# Reshaping a minibinder against a DsbA family protein

The target, a DsbA family protein from Campylobacterales: MQTCDSETGLCSIASVGSKDVSLDIKKVELFYVGDPMCSWCWGMSEELKKIQEFCTKEGIKFNVVLGGLRIGGGDAWNDEFKGFLKNEWQNVHKRTNQKFVYSLFDLKEFNYDTLPACLSVYIVKKILKDKDDNGSTVLGFFSKIQEKFYAKGLDPTKLDFYHDICEEFDIDIDEFEKYFNSKEMKRELESDFALAGKLGARGMPSLIYVKENKIIDMSSGYRTYNDVLKMFSI

The starting design, an 80-residue minibinder: MTEEEALEYAEEFLEEHGLDNYYFDFRLNGFPDRYFFVFKNEDDPDDEFIVFVLDEDDDEYYVGLVNLNGDLLELEEYER

Modelled complex:
């Protein structure tokens, strides 16, 4: 039995003979495709924490994948681009109540290059690949970058930005700095961009649900924890 | 580097690694400055890899092999 919302064009389907789709979460993996310098990813950060905790509780593997929003930057830091970003940040704040400071826009020059932040998270993924916390530390590191950038106005393109974050998460700073300065690590990061593309991410944030190596569902854009719970009910 | 050249490099890489039973399926869209190619096993359509080709300075390029979980299985340097 179908019901349709004429405003959204979304039709919902009622179960026939069964009230709920069984939440068979065995061997389900959830992939979060994001970039620490994506404003909607910052808007979603508190929901993602809840989603990751749910995944751990239910035995769902949770994976952070770097999508590479603006690798290398290259946009002129002019009034048009600043105005676009300010408007986006205000929209995110209005929708999510996330904190933003706007001191970045007082800079005369800034290259909005998301490579260093993506690289830093990828490095942490590599260093922690044997840690069995279902991506909790990687997500925490990712979120701390966002907090420092968006809520404190600090520059994630600089190596010094990461020192206190590494200390907080017990990341060996000497190993981190070696990788951060490595051309080889930048090449390895391309594997995350390739994976994001194969998962079908068309933007960030994206959530991709995989079972038995097949994509079984996905969402693009901002989603709440409750939105994710609904995916498992139907 | 052109898409045709990048695909040739990807296919040569797969042959060198004993993976010539994988055929080119498609290039991932949305990355105009990236060469990400999907290859599938002839005998098992659920068995696939991503091969990426990076054009570097001068005559160098790199080819990487990535599985669906995002593991980088191989990354190799070449010269034209």
């Amino acid at each position: 039995m179908q019901t349709c919302d004429s405003e959204t064009g979304l039709c919902s389907i009622a179960s026939v003979g069964s009230k709920d789709v069984s939440l068979d979460i065995k061997k389900v993996e959830l992939f979060y495709v994001g970039d620490p310098m994506c404003s909607w990813c910052w808007g979603m950060s508190e929901e993602l924490k809840k989603i990751q905790e749910f995944c751990t509780k239910e035995g769902i593997k949770f994976n952070v994948v770097l999508g590479g929003l603006r690798i290398g930057g290259g946009d002129a830091w002019n009034d048009e681009f600043k105005g676009f970003l300010k408007n986006e940040w205000q929209n995110v704040h209005k929708r999510t109540n996330q904190k933003f400071v706007y001191s970045l826009f007082d800079l005369k020059e800034f290259n909005y290059d998301t490579l260093p932040a993506c690289l830093s998270v990828y490095i942490v993924k590599k260093i922690l690949k044997d840690k069995d916390d279902n991506g909790s530390t990687v997500l925490g590191f990712f979120s701390k970058i966002q907090e420092k950038f968006y809520a404190k106005g600090l520059d994630p393109t600089k190596l010094d930005f990461y020192h206190d974050i590494c200390e907080e998460f017990d990341i060996d700073i000497d190993e981190f700095e070696k990788y951060f300065n490595s051309k080889e690590m930048k090449r390895e990061l391309e594997s995350d961009f390739a994976l994001a593309g194969k998962l079908g991410a068309r933007g960030m944030p994206s959530l991709i649900y995989v079972k038995e190596n097949k994509i079984i569902d996905m969402s693009s854009g901002y989603r709440t924890y409750n939105d994710v719970l609904k995916m498992f009910s139907i | 580097m052109t898409e045709e050249e990048a695909l040739e490099y990807a296919e040569e890489f797969l042959e060198e690694h004993g993976l010539d039973n994988y055929y080119f399926d498609f290039r991932l869209n949305g990355f105009p400055d990236r060469y990400f190619f999907v290859f599938k096993n002839e005998d098992d359509p659920d068995d696939e890899f991503i091969v990426f080709v990076l054009d570097e300075d001068d005559d160098e390029y790199y080819v990487g092999l990535v599985n669906l979980n995002g593991d980088l299985l191989e990354l190799e340097e070449y010269e034209r």

The site lay mainly along the target's helical stretch from K183 to K198. Its charged residues included R187, E188, E190 and K198, with the small S191, A194 and G197 and the aromatic F193 among them. The binder covered this surface with a β-sheet and nearby loops, mixing nonpolar contacts with salt bridges. All structures and binding outcomes here were computed, and none was measured.

## Design 1

Changing I to E at position 50 was predicted to weaken binding sharply. In the binder's third strand, I50 had rested against target A194 and K198. The variant had no reliable placement on the target, probably because a carboxylate is costly to bury against alanine, even with a lysine nearby.

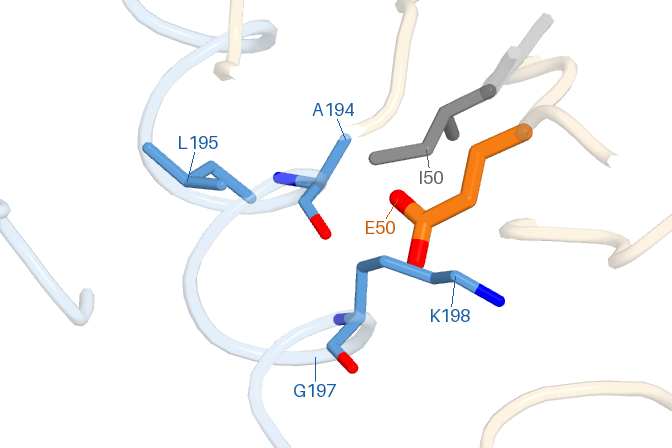
I to E at position 50 near target A194, L195, G197 and K198, with the old side chain gray, the new one orange and target residues blue. Throughout, dashed lines are the polar contacts of just the one model drawn; the discussion ignores those that don't recur across predictions.

## Design 2

With H to R at position 17, predicted binding was essentially unchanged. Neither side chain made a consistent target contact from the binder's first helix, which likely explains the indifference. The starting design remained the current lead.

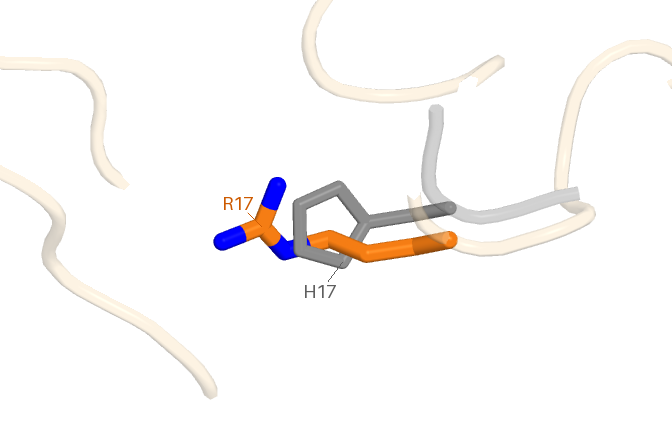
H to R at position 17, with no target residue close enough to be drawn.

## Design 3

Substituting R to G at position 34 weakened predicted binding severely. From a binder loop, R34 had lain along target E190 and formed a salt bridge with it. Glycine offers neither charge nor side-chain surface and may also loosen the loop. No dependable complex emerged.

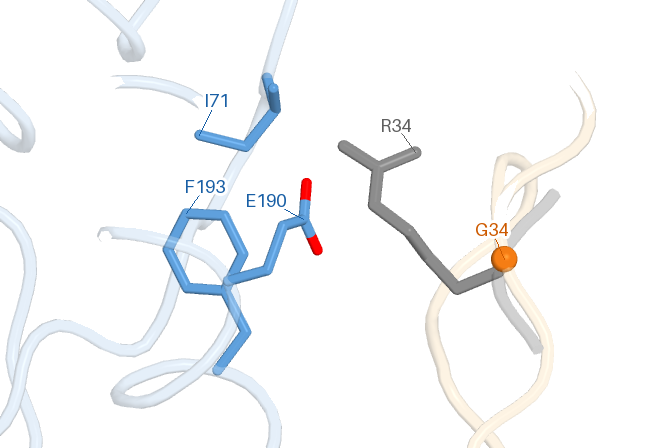
R to G at position 34, with target I71, E190 and F193.

## Design 4

The substitution E to Y at position 48 was predicted to weaken binding. Binder E48, in the third strand, had formed a salt bridge with target K198, whereas tyrosine only grazed that lysine. Binder V38 also lost contact with K198. A neutral ring was apparently a poor exchange for the complementary charge.

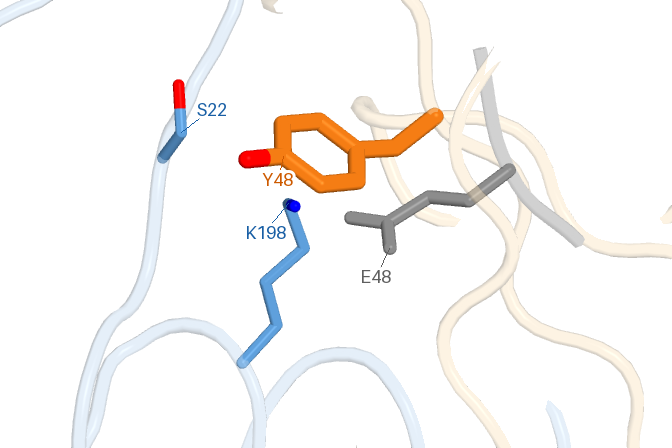
E to Y at position 48, with target S22 and K198.

## Design 5

A large loss of predicted binding followed V to H at position 66. Binder V66, in the fourth strand, had sat against target S191. The variant could not be positioned with confidence, suggesting that this close approach suited a compact nonpolar group better than a larger, polar ring.

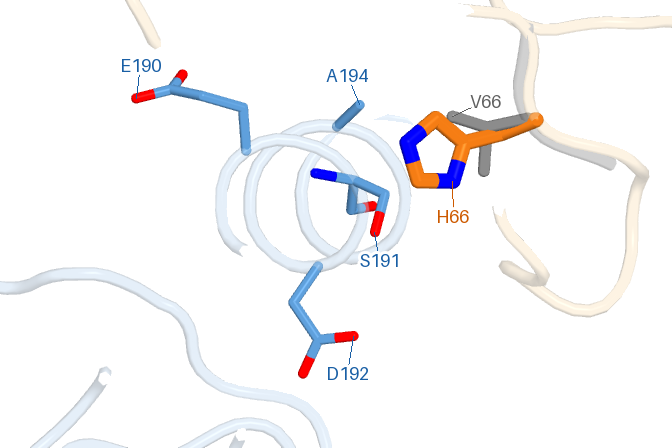
V to H at position 66, overlaid on the earlier design's pose, with target E190, S191, D192 and A194.

## Design 6

Changing Y to F at position 62 was predicted to strengthen binding, and this became the current lead. In the fourth strand, binder Y62 had leaned against target R187 and hydrogen-bonded to it. Phenylalanine kept the ring contact without the hydrogen bond, and binder L75 gained contact with target E188. The hydroxyl seemed dispensable in this arrangement, perhaps because its bond did not repay the cost of displacing water.

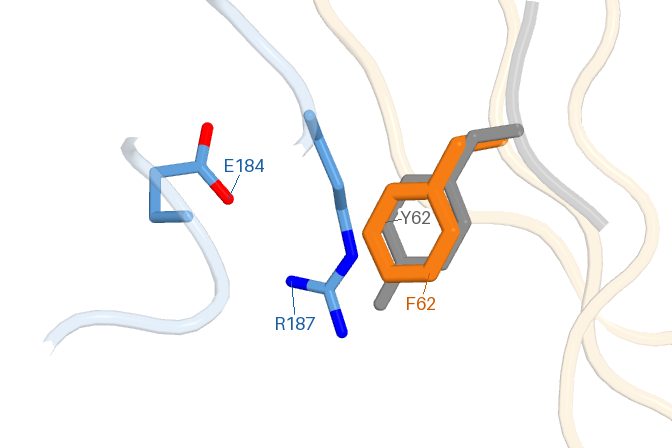
Y to F at position 62, with target E184 and R187.

## Design 7

Together, F to L at position 62 and L to V at position 68 were predicted to weaken binding greatly. Binder L62 still touched target R187, but the shorter V68 lost its loop's contact with K198 and only brushed L195. Binder F52 came away from target S191, and L54 and E56 fitted less closely against R187. New salt bridges, from binder E56 to target K183 and from E77 to R187, evidently did not compensate. Reduced nonpolar contact was a plausible cause, though neither substitution could be blamed individually.

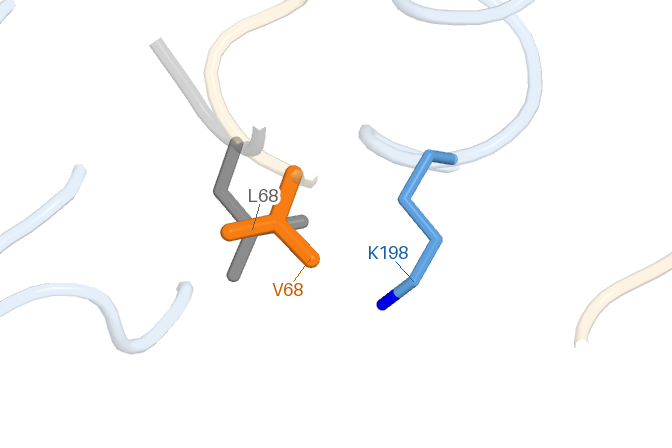
L to V at position 68, with target K198.

## Design 8

Predicted binding weakened with L to R at position 54. Binder L54, in the third strand, had bridged target R187 and E190. Arginine kept contact with E190 and added a salt bridge there, but lost R187. Binder E56 and E60 gained contacts with target K183, and F62 with E190. Leucine may have been better because it could lie against both oppositely charged side chains without repelling either.

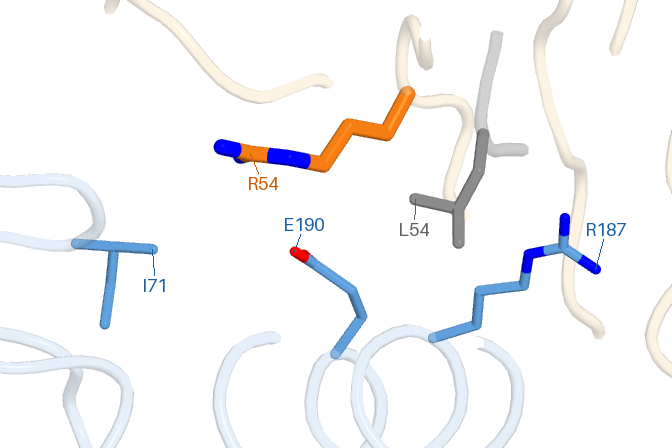
L to R at position 54, with target I71, R187 and E190.

## Design 9

Combining I to P at position 50 with L to K at position 68 cut predicted binding drastically. Both original binder residues had touched target K198, and I50 also covered A194. No credible binding arrangement remained. Proline can disrupt a strand's backbone hydrogen bonds, and lysine would bring positive charge toward K198, so either might have been responsible.

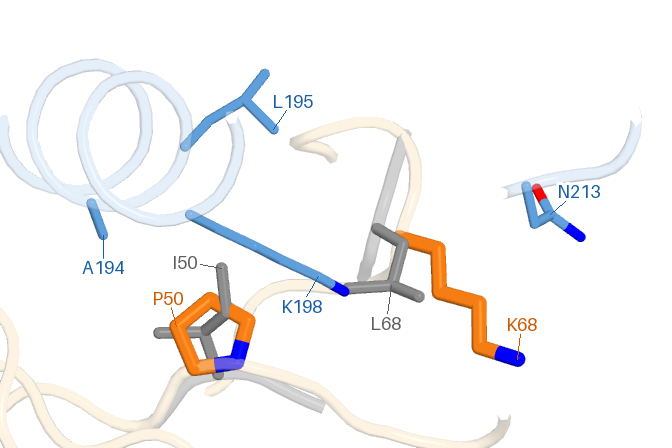
I to P at position 50 and L to K at position 68, with target A194, L195, K198 and N213.

## Design 10

The substitution F to R at position 26 was predicted to strengthen binding, and it joined F62 in the current lead. In the binder's first strand, F26 had made no persistent target contact. Arginine reached E7 and T8 near the target's N terminus, although it also approached the like-charged K198. Binder F31 gained contact with target F193, while L75 drew back from R187 and E188. The added reach may have helped, but these mixed changes gave no clear explanation.

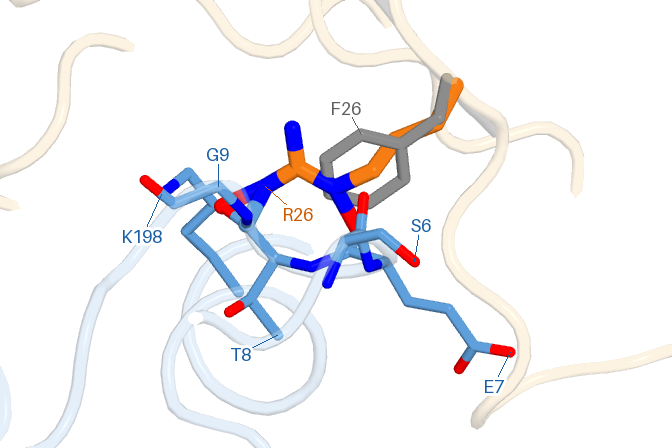
F to R at position 26, with target S6, E7, T8, G9 and K198.

## Design 11

Pairing D to W at position 25 with R to Y at position 34 was predicted to weaken binding substantially. Binder D25, in the first strand, had no stable target contact, while R34 had supplied a salt bridge to target E190. The variant's placement was uncertain. Losing that bridge was the likelier cause, but the pair left tryptophan's effect unresolved.

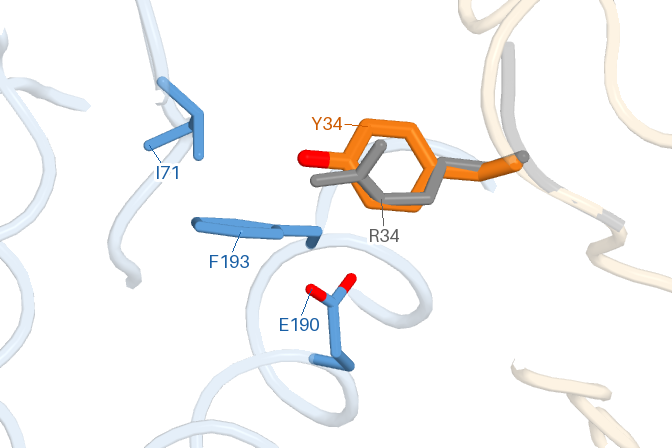
R to Y at position 34, with target I71, E190 and F193.

## Design 12

With E to K at position 48 and E to D at position 56, predicted binding fell steeply. These glutamates in the binder's third strand had formed salt bridges with target K198 and R187, respectively, and the variant found no convincing orientation. Lysine reversed the charge facing K198, while aspartate shortened the reach toward R187. Their separate costs were unknown.

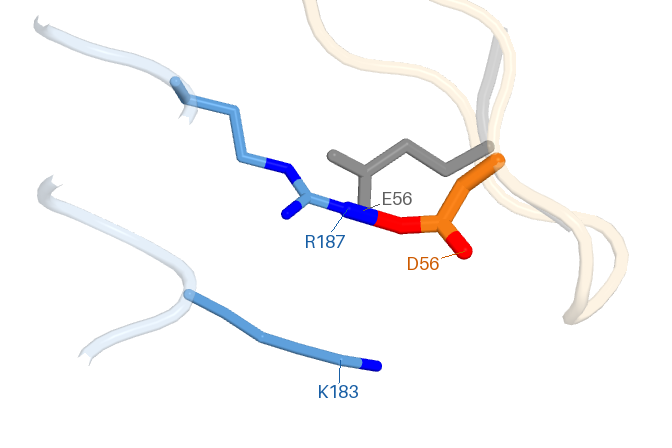
E to D at position 56, with target K183 and R187.

## Design 13

On its own, R to Y at position 34 was predicted to weaken binding severely. The binder again lacked a trustworthy placement, so this substitution was sufficient to cause a loss like that of design 11. Since neither tiny glycine nor bulky tyrosine could replace R34, its positive charge opposite target E190 probably mattered more than its size.

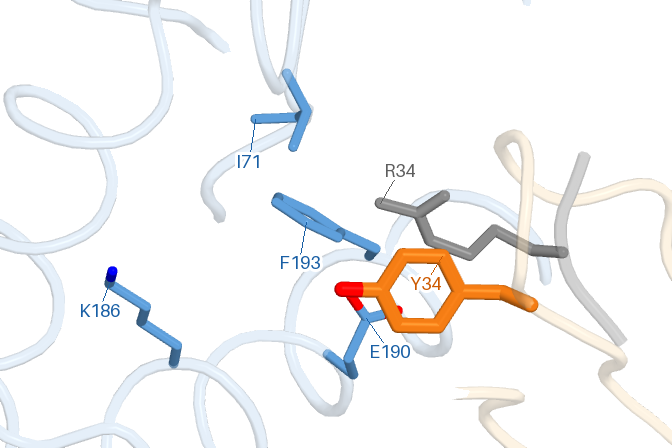
R to Y at position 34, overlaid on the earlier design's pose, with target I71, K186, E190 and F193.

## Design 14

Reverting F to Y at position 62 weakened predicted binding. Binder Y62 regained its hydrogen bond to target R187 and kept the ring contact, while V38 lost touch with target K198. As in design 6, a hydroxyl directed at R187 appeared to be no advantage. The current lead kept F62.

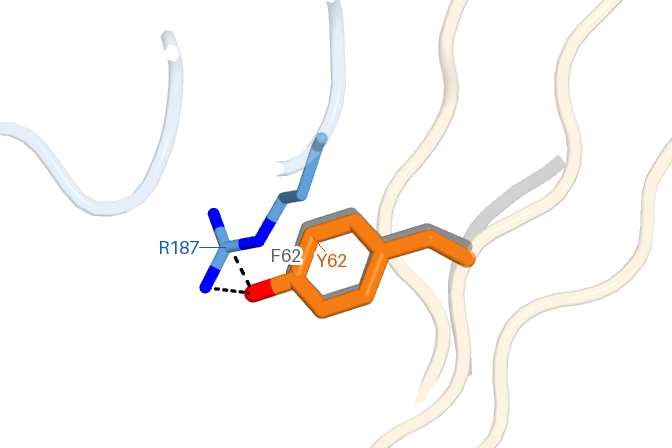
F to Y at position 62, with target R187.

## Design 15

Making F to Y at position 62 together with L to R at position 75 was predicted to strengthen binding, and both entered the current lead. In the binder's fifth strand, L75 had only skimmed target R187 and E188. R75 lay against E188 and formed salt bridges with E184 and E188. Binder Y62 still rested on R187, but now also met E184 and hydrogen-bonded to it instead. Binder E56 and E60 gained salt bridges to target K183, and E77 gained contact with R187.

Because tyrosine alone had been unfavorable in design 14, the gain pointed to R75, probably through its match with the acidic patch. R75 was not tested alongside F62.

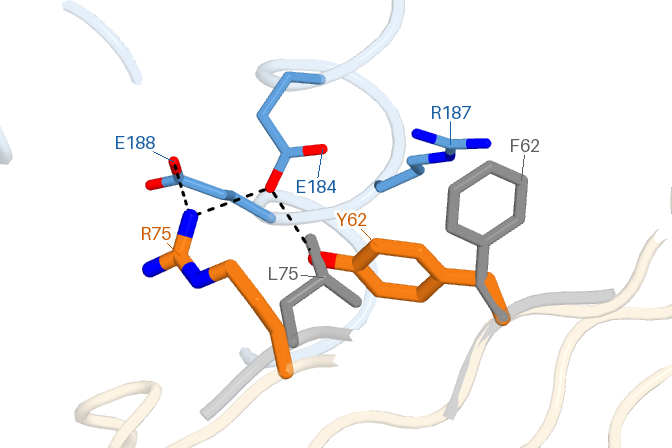
L to R at position 75 and F to Y at position 62, with target E184, R187 and E188.

## Design 16

The combination of R to F at position 34 and E to Y at position 56 was predicted to weaken binding greatly. Neutral rings replaced the binder charges that had paired with target E190 and with K183 and R187, and no well-defined complex resulted. This fitted the other losses at position 34, leaving the contribution of position 56 uncertain.

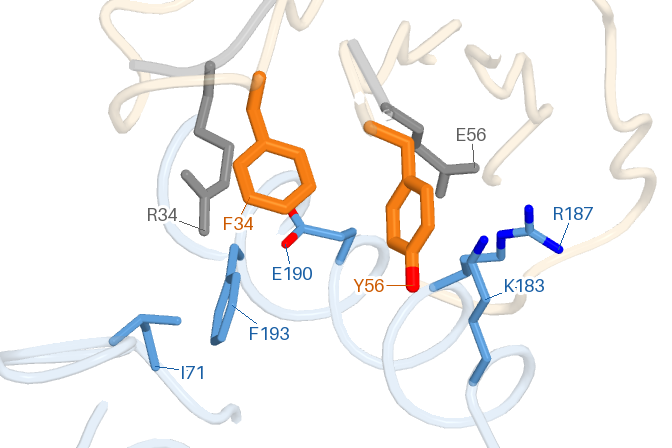
R to F at position 34 and E to Y at position 56, overlaid on the earlier design's pose, with target I71, K183, R187, E190 and F193.

## The final design

The best overall was design 15: MTEEEALEYAEEFLEEHGLDNYYFDRRLNGFPDRYFFVFKNEDDPDDEFIVFVLDEDDDEYYVGLVNLNGDLLEREEYER

It differed from the start by F to R at position 26 and L to R at position 75, with position 62 back at tyrosine. Its interface was modelled with confidence, and its predicted binding was far stronger than the starting design's. Binder R26 remained near target K198 but no longer contacted E7 or T8, so its benefit stayed unexplained.

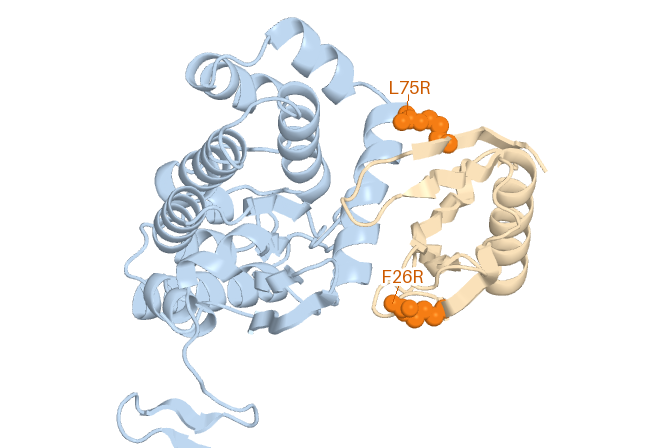
The final complex, with the target pale blue, the binder pale orange and side chains differing from the start shown as orange spheres.

## What this target wants

The predictions favored a nonpolar center bordered by matched charges. In the center, they supported binder I50 against target A194 and K198, a compact V66 against S191, and L54 across R187 and E190. Binder L28, F31, F36, V38 and F52 completed this surface but were never varied, and L68 was changed only in pairs.

Around it, the predictions favored binder arginine at 34 for target E190, arginine at 75 for E184 and E188, and glutamate at 48 for K198. Arginine at 26 also helped, and glutamate at 56 suited K183 and R187, though it was never tested separately. An aromatic ring at 62 suited R187, with phenylalanine preferred beside L75 and tyrosine accepted beside R75.

The predictions argued against removing R34, neutralizing E48, or putting charged or bulky polar groups into the nonpolar center, even where that created a new salt bridge.